Interviewer: The target is a TIR domain-containing protein from an unclassified Clostridium, possibly just one domain of it: MIDIFLSYSSYDKFNINIMDDNLSPLSSKYNIWYYDQNSKITMEEVLEKLNYTDLFILVVSNYSLNSKYVQKEIDHAIQLTKEGQIRGLYSILIDKSIDISSDDRLPNYLKEKIFSVNSSVEISKIIEWIARDY

The starting design is an 86-residue minibinder: SRTKIEILELIAELFKQFFAKLEQIIKKALEELGGGENVDDITDMIVGPLIDEGFKIFSELKKMPKDKLQKVYEILAKLVSAFVSQ

Folding the sequences together gives this model.
């Protein structure tokens, strides 16, 4: 069982919902965690979930890059990767207007393994592709 | 012609543009009222629940047949365009 933390801005929850309606039932090998409801889940609970995460995957948009909540998740995920707890850091770009290579809001750790999608349904396919190697 | 998923992607973008403009308006109003170091936190406290309500509406829209959803998109696009242009 591979535990995947999917980080995204609450503004992008509409995209995640479209993805979720189209998830394959064959994802039983992977446990995908969604933390978009800040009013119901404390940062302490989010950080605890990250402690059991194998893969950290960021959904990249102008909204997530400007989110203080998402930035805290990124910072913790990077620390856990340096400590050997998180096995991979990945980015899935959903906003075609962003030039990732030149965008200083994204730490270099998340620029090394980037995927781009043309629709929200592709997000889950990329997650499965990533997880396949683990 | 568009698929239902393509129409939903367009509607999702309209919702995001609406809330981004709303956030901008609320932040500007709070800054004009004296601002302070808590403008971002207060803005998030107002906008967060509104996004949650928007998501409930979006979830109901997903239940519509494609042709009806296309008409809803056309109406929303005009309304959001007018709102964002202010």

Where do they meet?

Designer: The binder's first two helices cover target Y11, F14 and I18, amid polar residues such as D12, K13, N17 and D21, with K68 and S119 to V121 nearby. All structures and binding effects here are computed predictions, not measurements.

Interviewer: What does F15E/F55R do to the binder?

Designer: Predicted affinity falls sharply. In helix 1, E15 still touches target F14, but puts a charge against that ring. In helix 2, R55 gives up target F14 and N17 and brings positive charge near K13. Either could hurt, and the start remains the running best.

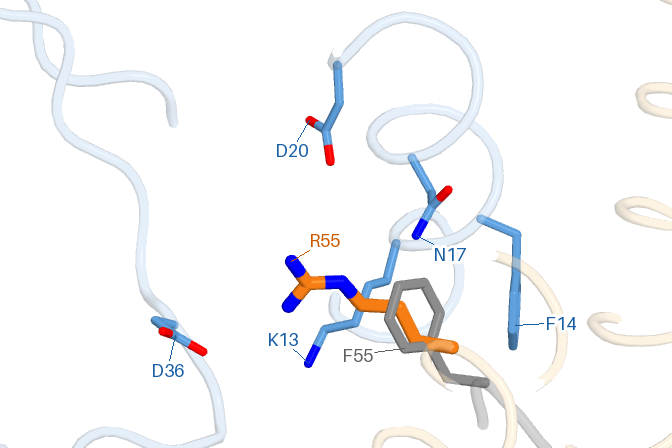
F55R near target K13, F14 and N17, with the old side chain gray, the new one orange and target residues blue. In every panel, a dashed line is a polar contact in that particular model; the text follows the consensus of the predictions, so the two can differ.

Interviewer: And E23P, in helix 1?

Designer: It is predicted to be beneficial and becomes the running best. E23 hydrogen-bonds to target Y11, whereas proline only grazes it. Binder L8, A12 and F58 gain contact with target I18, F14 and N17 respectively, though other contacts lapse. Better seating elsewhere may outweigh the lost bond.

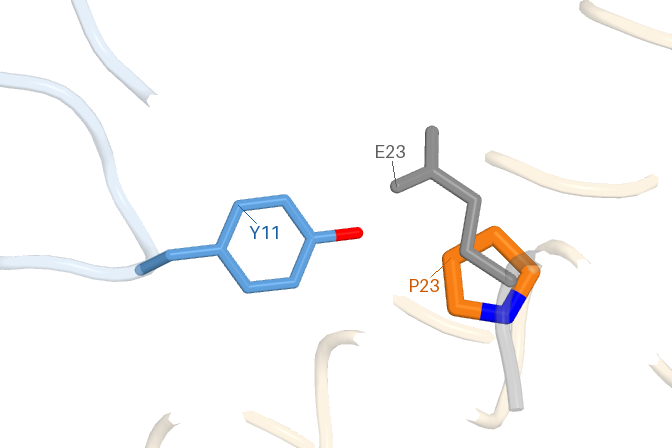
E23P beside target Y11.

Interviewer: What about E9D/G48L?

Designer: A large predicted loss, so neither is kept. E9, in helix 1, lies against target I18, S119 and S120 and hydrogen-bonds to S120. Aspartate makes no lasting contact, probably because it is too short. L48, in helix 2, adds contact with target Y11.

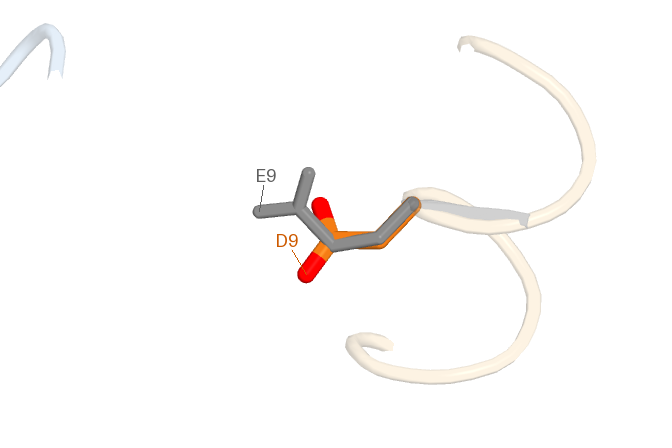
E9D, with the old binder laid onto the new pose and no target residue close enough to draw.

Interviewer: How does F58Y fare, in helix 2?

Designer: The modelled interface deteriorates badly. Both rings rest on target F14, N17 and I18, while binder A12 and I51 lose contacts. The added hydroxyl may be unwelcome in this largely nonpolar spot. F58 stays.

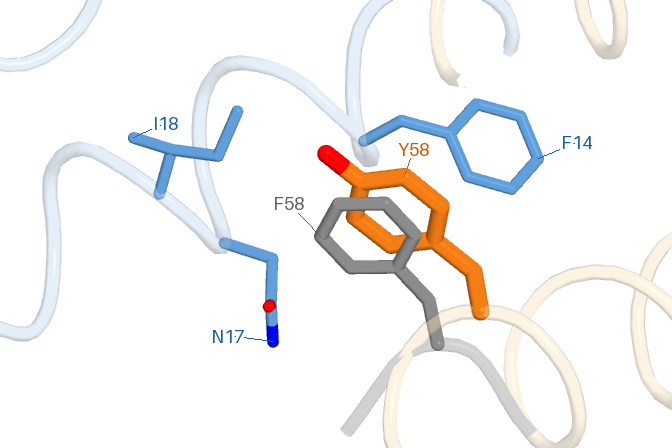
F58Y against target F14, N17 and I18.

Interviewer: And G48L/F55Y?

Designer: Predicted affinity rises, and both join E23P in the running best. Y55 preserves the ring's contacts with target K13 and N17, and its hydroxyl bonds to D20. L48 brushes target S10 and Q37, where glycine made no steady contact, and may also firm up its helix. This step cannot divide the credit.

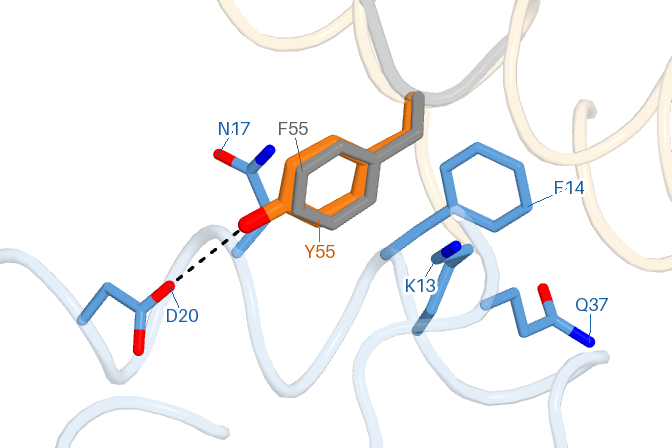
F55Y among target K13, F14, N17, D20 and Q37.

Interviewer: What happens with D41E/K78I?

Designer: The predicted effect is strongly negative. D41, in helix 2, forms a salt bridge with target K68 that the longer glutamate misses. Position 78, in helix 3, has no steady target contact either way. The pair is dropped.

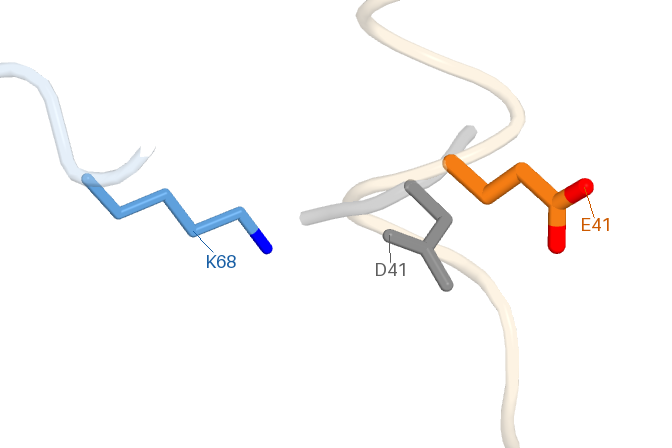
D41E near target K68.

Interviewer: And L48V?

Designer: Predicted affinity drops steeply, so leucine stays. Valine sits more closely against target S10, Y11 and Q37, but the binder shifts, and helix 1 loses contacts with target I18 and V121. The local gain seems to come at the expense of the wider fit.

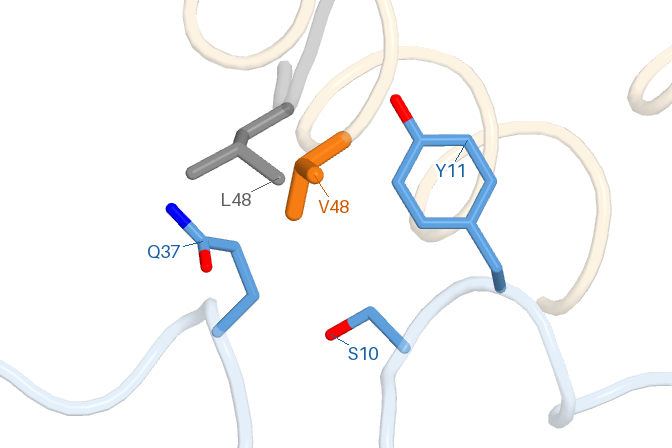
L48V beside target S10, Y11 and Q37.

Interviewer: What does K78I do alone?

Designer: It is predicted to be highly deleterious, leaving no reliable placement for the binder, and is discarded. K78 has no steady target contact, so the interface offers no explanation. It does suggest that D41E need not account for the earlier loss.

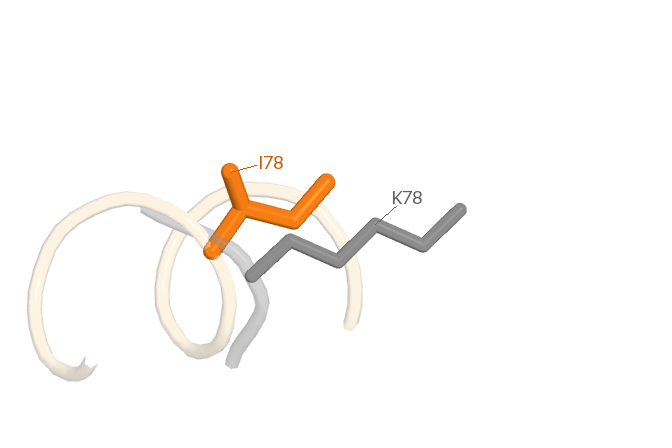
K78I, laid onto the earlier design's pose, with no target residue close enough to draw.

Interviewer: How about K16N/P23N, both in helix 1?

Designer: A predicted loss, and the running best stands. K16 stretches across target Y11, F14 and Y63 and forms a salt bridge with D12. N16 retains the hydrogen bond to target N15 and adds a backbone one with Y63, but lacks lysine's reach and charge. N23 restores a hydrogen bond to target Y11.

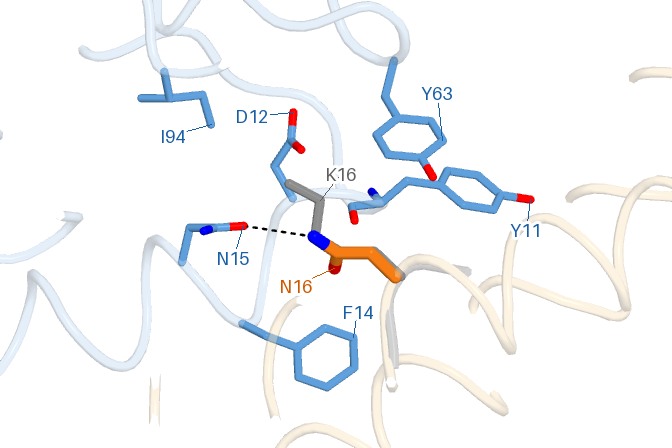
K16N among target Y11, D12, F14, N15 and Y63.

Interviewer: And Y55G?

Designer: The predicted effect is severely negative, with no dependable pose. Glycine removes the ring lying on target K13 and N17 and the hydroxyl bonded to D20, and it may loosen the helix. Y55 stays.

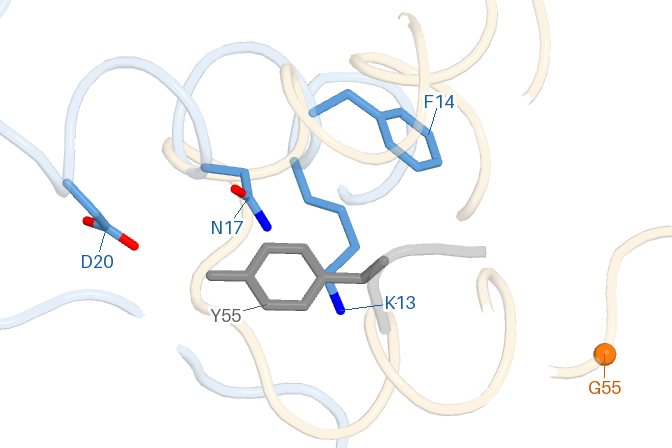
Y55G, laid onto the earlier design's pose, near target K13, F14, N17 and D20.

Interviewer: What about K16N by itself?

Designer: Predicted affinity falls heavily, so K16 is retained. Only the hydrogen bond to target N15 survives at this position, without the aromatic contacts or the D12 salt bridge. The milder loss with P23N suggests that N23 partly compensated.

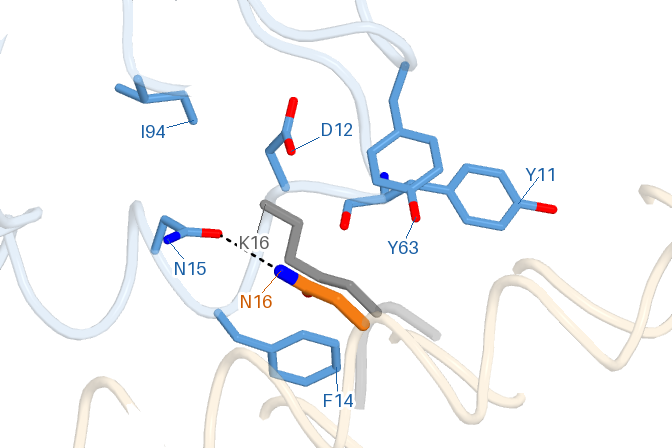
K16N with target Y11, D12, F14, N15 and Y63.

Interviewer: And I5V/K62R?

Designer: The modelled interface deteriorates greatly, and neither is adopted. The smaller V5, in helix 1, hardly reaches target V121. R62, in helix 2, keeps the salt bridge to target D21 and a hydrogen bond to N17, but loses lysine's bond to the N17 backbone. Binder Y55 also lets go of target D20. Even conservative changes can disturb a fit.

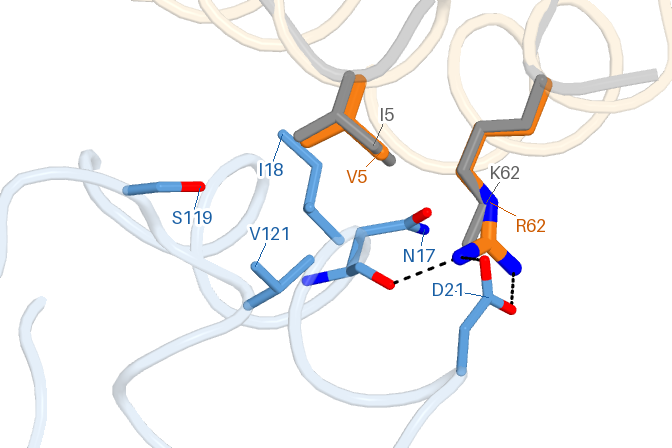
K62R and I5V near target N17, I18, D21, S119 and V121.

Interviewer: What does R2P do, in the opening loop?

Designer: It brings a large predicted loss and is set aside. Neither residue steadily touches the target, and binder D52 merely trades target N38 for Q37. The contacts leave this unexplained.

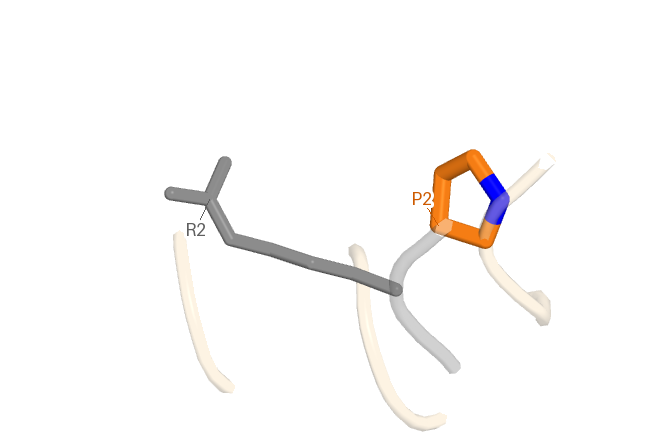
R2P, with no target residue close enough to draw.

Interviewer: And E9P/K62I?

Designer: The pair is predicted to be very deleterious, and the binder's placement becomes uncertain. Proline cannot supply E9's hydrogen bonds to target S119 and S120 and may bend helix 1. Isoleucine cannot replace K62's polar links to target N17 and D21. Neither carries forward.

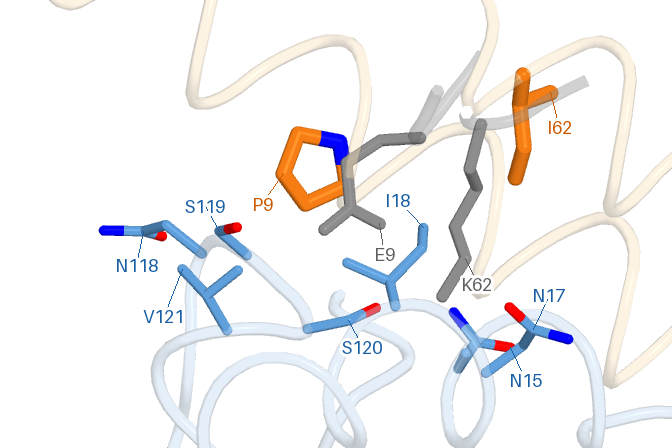
E9P and K62I, laid onto the earlier design's pose, near target N17, I18, S119 and S120.

Interviewer: How does E9G/Y55S turn out?

Designer: Predicted affinity plunges, again without a trustworthy pose. Glycine has no side chain for the target serines, and S55 is probably too small to cover target K13 and N17 or reach D20. The running best is unchanged.

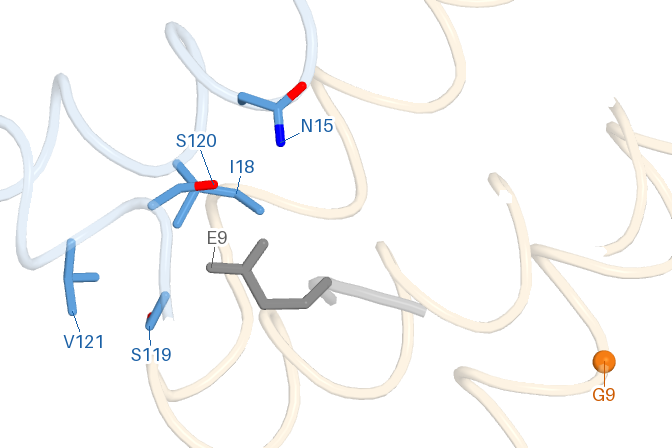
E9G, laid onto the earlier design's pose, near target I18, S119 and S120.

Interviewer: And F19L/F58G?

Designer: A large predicted loss, so both phenylalanines stay. L19, in helix 1, holds target Y11 but loses F14. G58 abandons target F14 and I18 and only skims N17. Together they probably leave the nonpolar patch poorly covered.

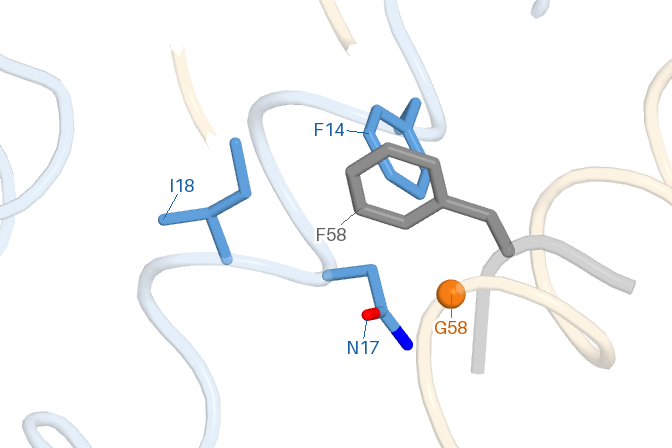
F58G beside target F14, N17 and I18.

Interviewer: Which design is best overall?

Designer: E23P/G48L/F55Y, with a large predicted gain over the start and a confidently modelled interface: SRTKIEILELIAELFKQFFAKLPQIIKKALEELGGGENVDDITDMIVLPLIDEGYKIFSELKKMPKDKLQKVYEILAKLVSAFVSQ

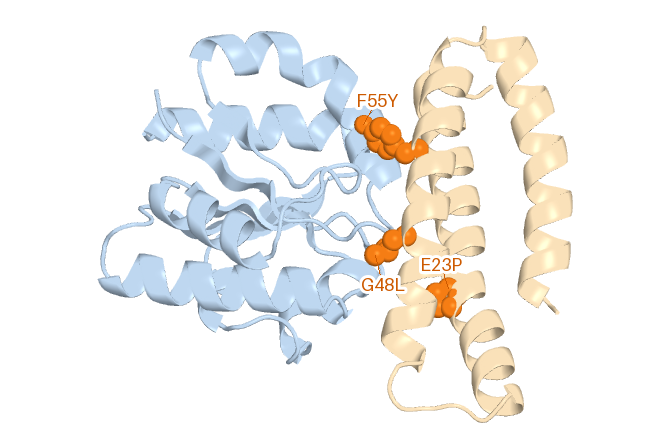
The whole final complex, target pale blue and binder pale orange, with side chains that differ from the start as orange spheres.

Interviewer: What does this target want from a binder?

Designer: The predictions favor nonpolar cover for target Y11, F14 and I18, supplied by binder L8, F15, F19, I51 and F58, with I5 reaching target V121. Around that, they favor polar side chains of the proper length: E9 for target S119 and S120, K16 for D12 and the neighboring rings, and K62 for N17 and D21. Binder D41 and D44 pair with target K68, and D52 with K13.

They also favor proline at binder position 23, and leucine at 48 together with tyrosine at 55, whose hydroxyl finds target D20. They disfavor that same hydroxyl at 58, valine at 48 and shrinking 16 or 55. Shortening E9 or placing positive charge by target K13 also looks risky, though these appear only in paired changes. Even away from the interface, the predictions favor keeping R2 and K78 over proline and isoleucine.